Nanobody variants against primosomal replication protein N

The starting design is a 124-residue nanobody (VHH) that sits on primosomal replication protein N from Pseudomonadota mainly through its long CDR3. All structures here are computer models, and every effect on binding is predicted from them rather than measured.

Target sequence: MNRLVLAAALVERAATRFTPAGLPALDLGLKHESEVSEDGQPRKVSMEMRAVAIGAVTQGLLPLALGSACIFAGFITSTRNGRGLLFHITSVEPDARTEPIRIDSFQ

Starting design: EVQLVESGGGLVQPGGSLTLSCAASGFTFSTYAMAWYRQAPGKKRELVAGISTGSKAFYMDSVKGRFTISRDNAKNSVYLQMNSLRAEDTAVYYCATFAPLLYNGILYLVPGLWGQGTLVTVSS

Backbone model:
């Protein structure tokens, strides 16, 4: 099992590129901040993560503004040089904790 | 540089009024829905009100009838008029952009860029 689910803000997005197979790809930067409990103790977490989206999932990401807070899900792999991690995003959804609203909620 | 800067916070008596402003720069303000959030001490950040690109408003029940959100696209600004203030309105108020996200066939607006916040204290 290799699955990551991360609440994060989109803080960087490069221009759309294409894989050798012709799929759209987006190179992304994510920022995660939270407070978690570890053995009953509060711990603040702050990190940035490099990510990529390939194929159909890019369509949902293109209209997002930088700073948008979402739930990103996918899998993790090594960077090409083997010295870091790369998050492959396969899905994105609203973060219910930010109280996203339906566009039809406006009067 | 993309920025949202809130102002107008301060100390006010219960029943009083206060107008918050949020100035936007570095992006095309008129194409974004905007929101006000607040965070009271020890509580999670919560939505207060939102305003569409067409100036249609949405309010959470706790502020409906007391608060009015508005925007001025010529000044790249969004405002929150707060009347009949109560102690429970004490919080740091944040301006945010809303951005569209399509999920399960429904278009949602999710918060994006945030300002640094402005403190509103309602106290005797």
């Amino acid at each position: 099992m290799n699955r990551l689910v991360l609440a994060a803000a989109l803080v960087e997005r490069a221009a759309t590129r294409f894989t050798p197979a012709g799929l759209p790809a987006l190179d992304l930067g994510l920022k995660h901040e939270s407070e978690v409990s570890e053995d009953g103790q509060p711990r603040k977490v702050s990190m940035e993560m490099r990510a990529v989206a390939i194929g159909a999932v890019t369509q949902g990401l293109l209209p997002l503004a930088l700073g948008s807070a979402c739930i990103f899900a996918g899998f993790i792999t090594s960077t090409r040089n083997g010295r870091g991690l790369l998050f492959h995003i396969t899905s994105v959804e609203p973060d219910a904790r930010t109280e996203p609203i339906r566009i039809d909620s406006f009067q | 540089e993309v920025q949202l800067v809130e102002s107008g916070g301060g100390l006010v008596q219960p029943g009083g009024s206060l107008t918050l402003s949020c100035a936007a720069s570095g992006f095309t303000f008129s194409t974004y829905a905007m929101a006000w959030y607040r965070q009271a001490p020890g509580k999670k950040r919560e939505l207060v009100a939102g305003i569409s690109t067409g100036s249609k408003a949405f309010y959470m029940d706790s502020v409906k009838g007391r608060f009015t959100i508005s925007r001025d696209n010529a000044k790249n600004s969004v405002y929150l008029q707060m009347n009949s203030l109560r102690a429970e309105d004490t919080a740091v108020y944040y301006c945010a952009t809303f951005a569209p996200l399509l999920y399960n066939g429904i278009l949602y607006l999710v918060p994006g860029l945030w300002g640094q916040g402005t403190l509103v204290t309602v106290s005797s």

Numbering is sequential along each chain and follows no antibody scheme. In CDR3, binder Leu107 and Leu109 form backbone hydrogen bonds with Ile103 and Ile101, respectively, in the target's C-terminal stretch. Other CDR3 residues cover the target loop from Pro63 to Leu66 and the segment from Val92 to Pro94. CDR2 meets target Phe106 and Gln107, while the framework reaches target Thr98 and Glu99.

Each round modifies the parent, meaning the best design so far, and its substitutions are carried forward only if the variant outranks that parent.

Round 1. Modelling suggests that with p.Leu101Gly+p.Leu109Phe the binder loses a great deal of affinity. In the parent, binder Leu101 lies against target Leu64, Val92, Glu93 and Pro94, and binder Leu109 against target Ile101, Ile103 and Phe106. The variant has no reliable placement. Glycine probably leaves the first patch uncovered and phenylalanine may crowd the second, but their effects cannot be separated.

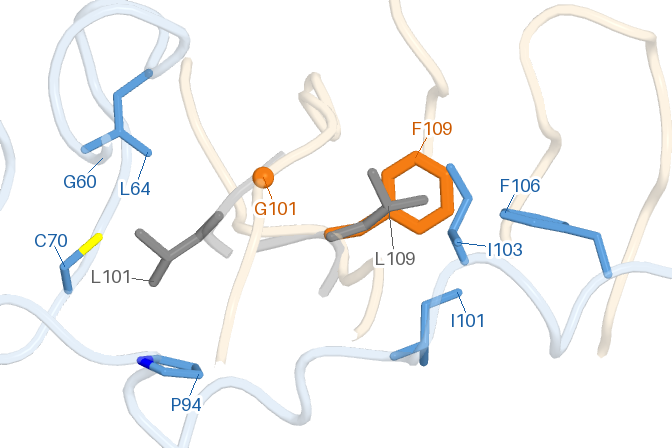
The p.Leu101Gly+p.Leu109Phe variant is laid onto the parent's pose, with old side chains gray, new ones orange and target residues, including Leu64, Pro94, Ile101 and Phe106, blue. In every panel, a dashed line is a polar contact in that particular model; some don't hold up in repeat predictions, and the text doesn't count them.

Round 2. Introducing p.Leu113Gly lowers the binder's predicted affinity. Binder Leu113 rests on target Leu66, a simple pairing of nonpolar side chains. No dependable pose emerges for the variant, but glycine has no side chain to cover that leucine and may also make the end of CDR3 more flexible.

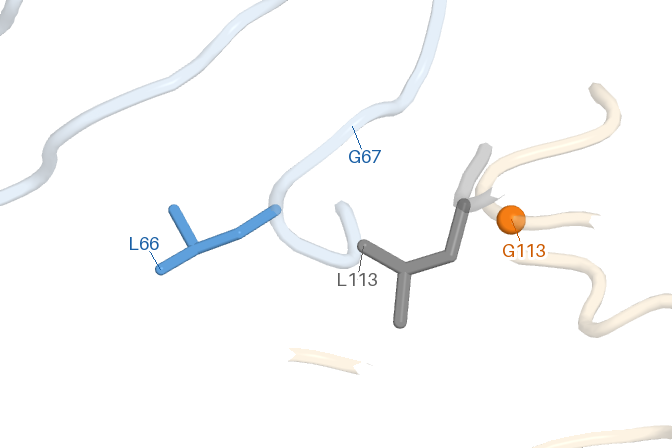
Binder p.Leu113Gly is shown beside target Leu66 and Gly67.

Round 3. The expectation is that p.Pro100Ile+p.Ile106Glu weakens binding. In the parent, binder Pro100 touches target Pro63 and binder Ile106 lies along target Arg102. Glutamate might seem a natural partner for arginine, but the variant's placement is too uncertain to show a salt bridge. The cost could come from losing proline's rigidity, isoleucine's packing or both.

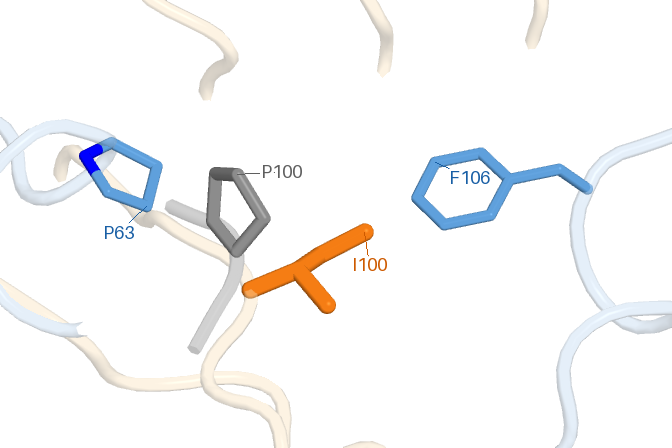
Binder p.Pro100Ile appears with target Pro63 and Phe106.

Round 4. The substitution p.Lys56Ser is predicted to make a looser binder than the parent. Binder Lys56 leans against target Gln107, so its contribution looks like packing by a long side chain rather than charge pairing. Serine is probably too short to reach, though the model does not settle on a pose that could show this.

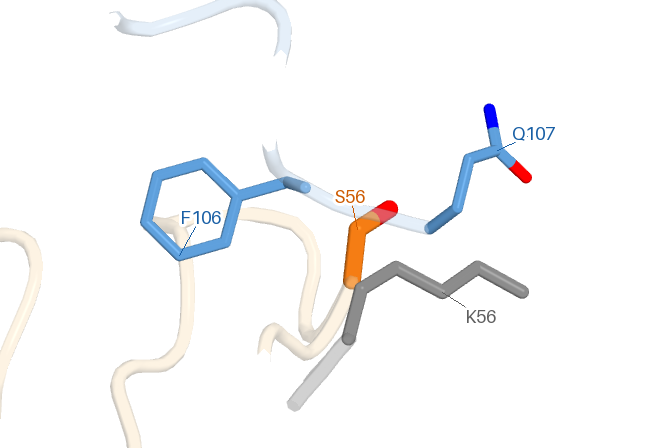
Binder p.Lys56Ser is drawn with target Phe106 and Gln107.

Round 5. For p.Ile106Tyr, the prediction is reduced binding. Binder Ile106 offers target Arg102 a compact aliphatic surface. Tyrosine can stack against arginine in principle, but the variant cannot be positioned with confidence, and the larger ring may not suit the local geometry.

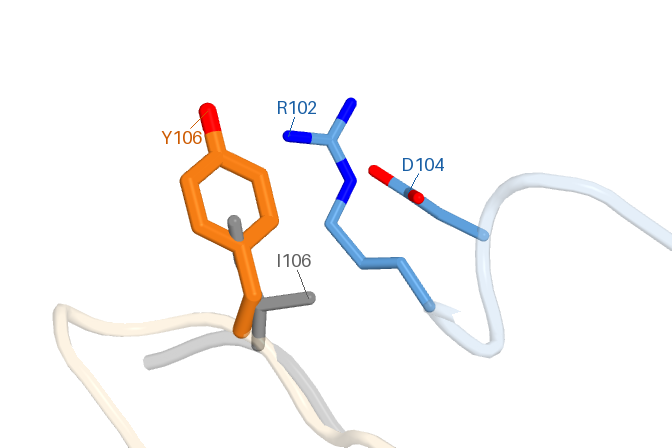
Binder p.Ile106Tyr is shown near target Arg102 and Asp104.

Round 6. With p.Pro100Ile+p.Leu109Val, computed affinity goes down. The pair alters the binder's contact with target Pro63 and its hold on the hydrophobic cluster of target Ile101, Ile103 and Phe106. The new contacts are unresolved. Valine may fall short of the cluster, but p.Pro100Ile also features in the loss in round 3, so neither substitution can be blamed alone.

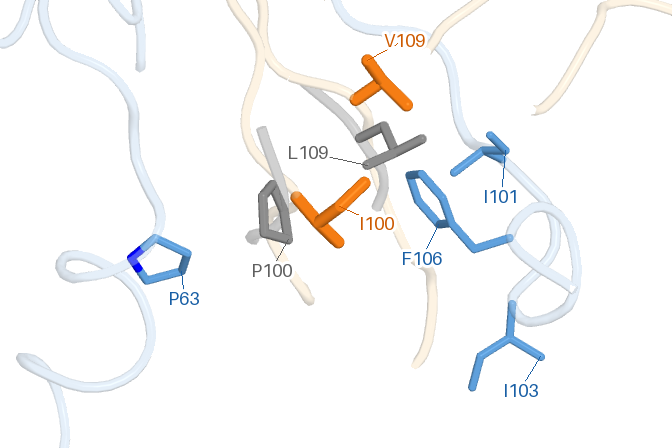
Binder p.Pro100Ile+p.Leu109Val appears with target Pro63, Ile101, Ile103 and Phe106.

Round 7. Modelling suggests that p.Gly50Asp costs the binder much of its affinity. Binder Gly50, in CDR2, only grazes target Phe106, yet a position with little contact can still matter for the space it leaves. No trustworthy pose is found, and the likely explanation is that aspartate forces bulk and negative charge against a nonpolar surface.

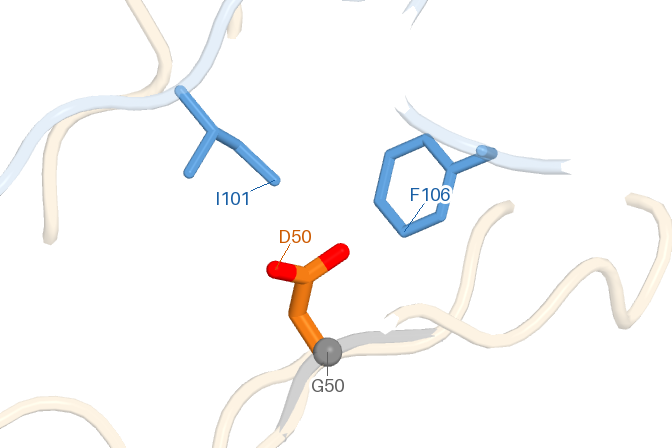
The p.Gly50Asp variant is laid onto the parent's pose beside target Ile101 and Phe106.

Round 8. Introducing p.Phe58Val+p.Pro111Tyr sharply lowers predicted affinity. Binder Phe58 spans target Ile101, Ser105 and Phe106, while binder Pro111 touches target Thr98 and shares a backbone hydrogen bond with target Ala69. The variant's binding mode is uncertain. Valine has less reach than phenylalanine, and tyrosine may disturb a backbone shape that proline maintains, so either could contribute.

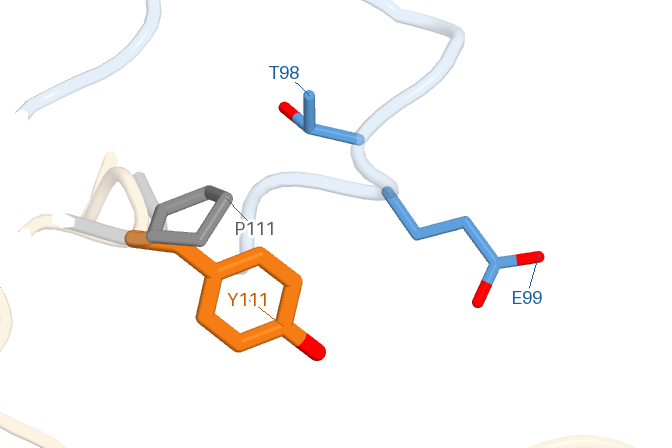
Binder p.Pro111Tyr is drawn with target Thr98 and Glu99.

Round 9. The pair p.Ser52Met+p.Pro111Tyr is expected to weaken binding. The binder's small Ser52 sits against target Phe106, where methionine may lack room, although no reliable pose confirms this. A second loss involving binder Pro111 suggests that proline suits the site by target Ala69 and Thr98, but neither round isolates it.

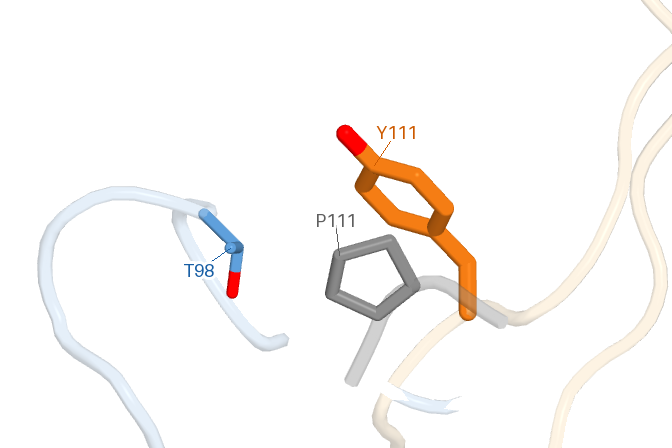
Binder p.Pro111Tyr is shown next to target Thr98.

Round 10. In the models, p.Ala99Met+p.Leu109Phe makes a looser binder than the parent. Binder Ala99 already contacts target Leu64, and binder Leu109 already fits among target Ile101, Ile103 and Phe106. Both substitutions stay hydrophobic while adding volume, so crowding at one site or both is plausible. The variant's own contacts remain undetermined.

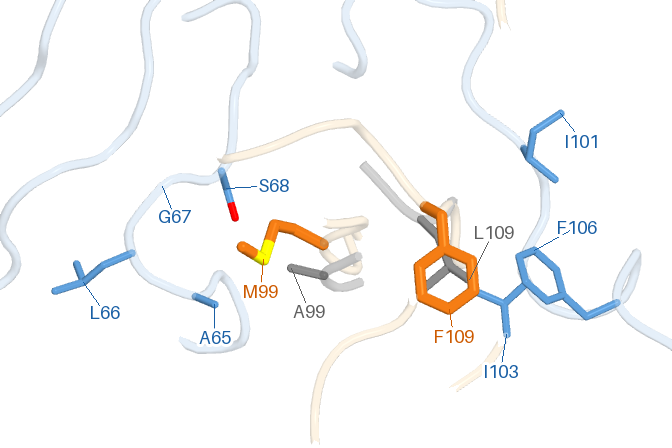
Binder p.Ala99Met+p.Leu109Phe appears with target Ala65 through Ser68, Ile101, Ile103 and Phe106.

Round 11. The prediction for p.Leu109Ser is reduced binding. Serine could in principle keep the backbone hydrogen bond to target Ile101, but its short polar side chain is a poor replacement for leucine against target Ile101, Ile103 and Phe106. Even without a settled pose, this single substitution indicates that the side chain of binder Leu109 matters.

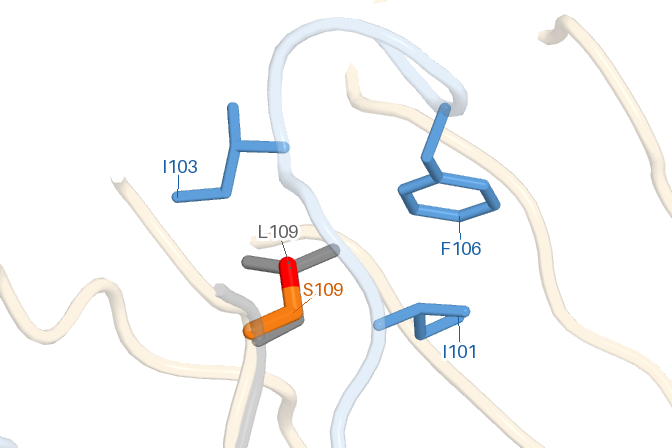
Binder p.Leu109Ser is drawn with target Ile101, Ile103 and Phe106.

Round 12. With p.Ala99Val+p.Tyr103Val, computed affinity falls. Binder Tyr103 lies across target Glu93 and Pro94, and aromatic rings generally pack well against proline. Valine would cover less of that surface, while at binder position 99 it adds a branch near target Leu64. The variant is not reliably placed, and either change may be responsible.

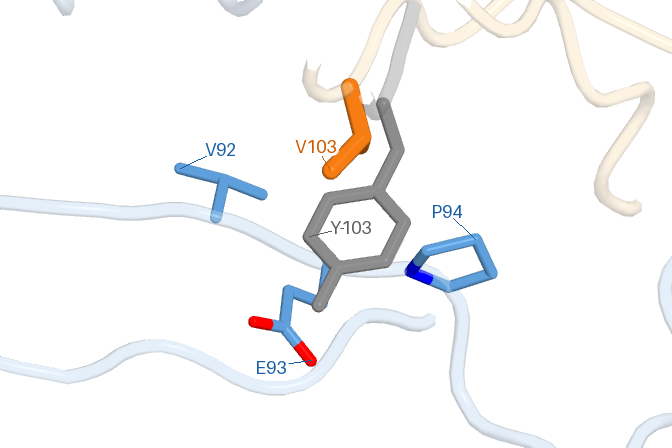
Binder p.Tyr103Val is shown with target Val92, Glu93 and Pro94.

Round 13. Modelling suggests that the binder loses affinity with p.Leu101Ile+p.Gly112Tyr. Isoleucine branches closer to the backbone than leucine and may fit less well between target Leu64 and Pro94. Binder Gly112 just brushes target Leu66, Gly67 and Ser68, where a tyrosine ring may be too large. No firm pose distinguishes these explanations, and the starting design remains the parent.

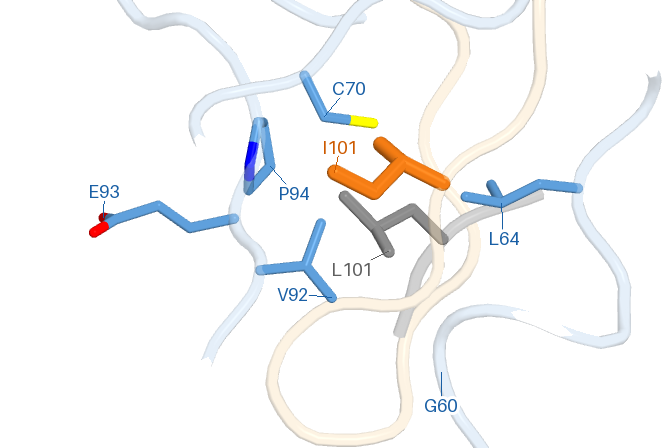
Binder p.Leu101Ile appears among target residues including Leu64, Cys70, Val92 and Pro94.

Round 14. Introducing p.Leu107Ile raises the binder's predicted affinity. Like the leucine it replaces, binder Ile107 packs against target Ile103 and pairs with it through a backbone hydrogen bond. Both side chains suit this nonpolar partner, and the unchanged contacts do not explain the gain. The variant becomes the parent.

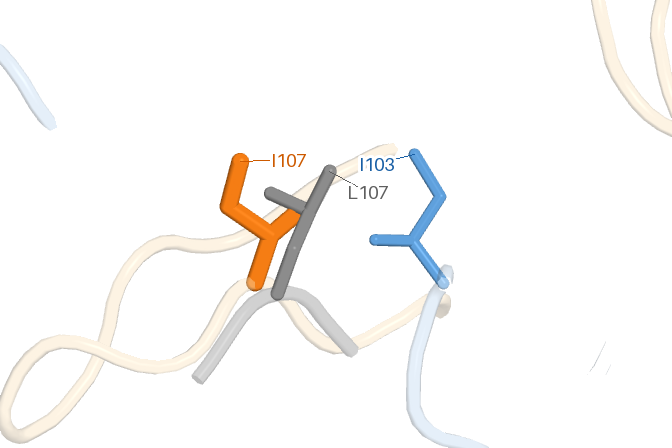
Binder p.Leu107Ile is drawn beside target Ile103.

Round 15. The expectation is that p.Ala57Thr+p.Gly112Ser strengthens binding greatly. Binder Ser112 settles against target Gly67 and Ser68, which glycine only skims, and binder Thr57 keeps alanine's backbone hydrogen bond with target Gln107. Elsewhere, binder Tyr37 gains a hydrogen bond to the backbone of target Glu99 and binder Leu47 reaches target Ile101, while binder Ala99 loses touch with target Leu64. Serine may fill a shallow gap along the target strand, and threonine may steady an extended backbone, but neither is tested alone. Both pass into the new parent.

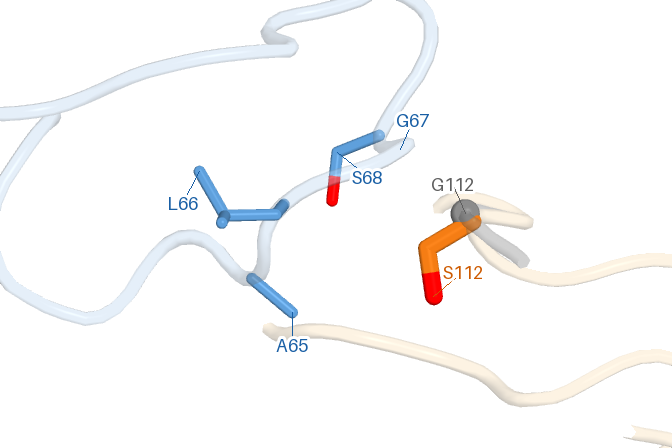
Binder p.Gly112Ser is shown with target Ala65, Leu66, Gly67 and Ser68.

Round 16. The pair p.Ala99Ile+p.Ser112Asn is predicted to make a far looser binder than the parent. Binder Ala99 and Ser112 face one short stretch of the target, the first at Ala65 and the second at Gly67 and Ser68. Larger side chains could hold CDR3 away from it, though the variant yields no credible pose to inspect. The parent is unchanged.

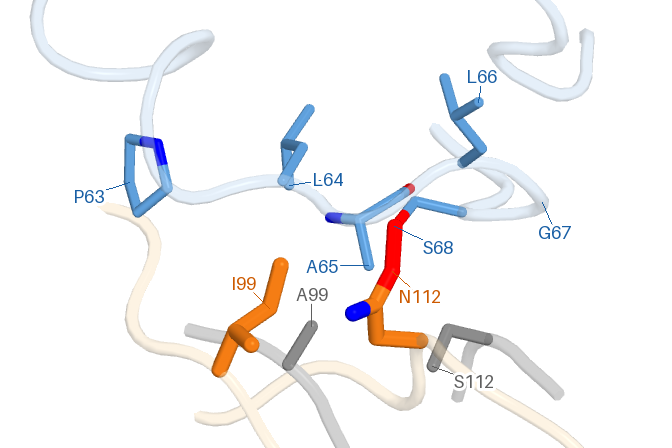
Binder p.Ala99Ile+p.Ser112Asn appears with target Pro63 through Ser68.

Round 17. For p.Phe58Lys+p.Ile107Leu, the prediction is enhanced binding. Binder Lys58 gives up phenylalanine's contact with target Ile101, stays against target Phe106, and adds packing and a hydrogen bond with target Ser105. The restored binder Leu107 holds target Ile103 as before. Binder Ala99 regains target Leu64 and binder Pro111 picks up target Pro100, while binder Tyr37 loses its hydrogen bond to target Thr98 and binder Ser112 leaves target Gly67. Lysine's nonpolar stem and polar tip plausibly suit this mixed surface. Round 14 favors isoleucine at binder position 107, which makes lysine the likelier source of the gain, but no variant isolates it. Both substitutions are kept.

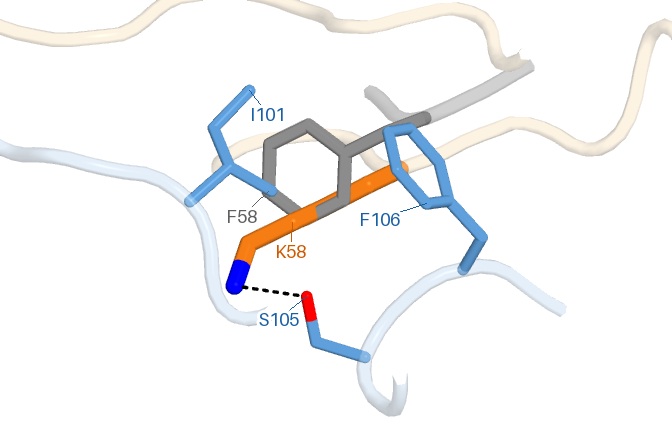
Binder p.Phe58Lys is drawn with target Ile101, Ser105 and Phe106.

The best design overall is the round 17 variant, which differs from the start by p.Ala57Thr+p.Phe58Lys+p.Gly112Ser. It ranks far above the start in predicted binding, and its interface is modelled with confidence.

Final design: EVQLVESGGGLVQPGGSLTLSCAASGFTFSTYAMAWYRQAPGKKRELVAGISTGSKTKYMDSVKGRFTISRDNAKNSVYLQMNSLRAEDTAVYYCATFAPLLYNGILYLVPSLWGQGTLVTVSS

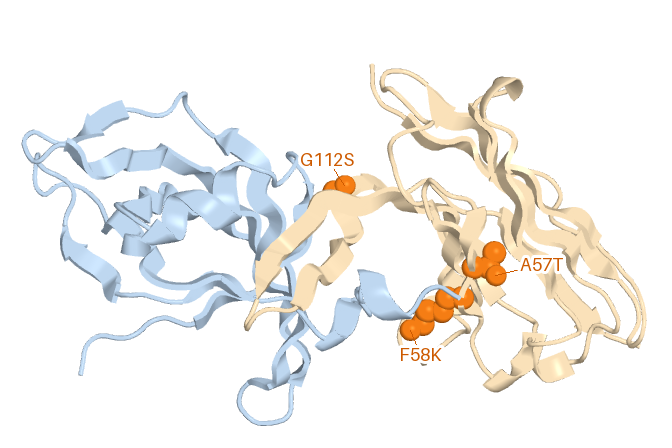
The whole final complex is shown with the target pale blue, the binder pale orange and the side chains that differ from the start as orange spheres.

Against this target, the predictions favor a CDR3 that pairs its backbone with target Ile101 and Ile103 and covers the nearby nonpolar surfaces with medium-sized aliphatic side chains. That means leucine at binder positions 101, 109 and 113 and isoleucine at 106. Binder position 107 accepts either, with isoleucine ahead in the only direct comparison. Binder Tyr103, which hydrogen bonds to target Glu93 in the final model, looks worth keeping, as do binder Pro100 and Pro111. The evidence for these three and for binder Leu101 comes only from paired substitutions.

Around target Ser105 to Gln107, the predictions favor lysine at binder position 56 and, as parts of successful pairs, threonine at 57 and lysine at 58. The framework also carries part of the final interface, holding target Glu99 through hydrogen bonds from binder Tyr37 and Leu47 and a salt bridge from binder Lys44.

Where the chains approach closely, the models prefer small binder residues: glycine at 50 and, on paired evidence, alanine at 99 and serine at 112. They disfavor aspartate at 50, added bulk at 99 or 112, and trimming the binder leucines that cover the target's hydrophobic patches.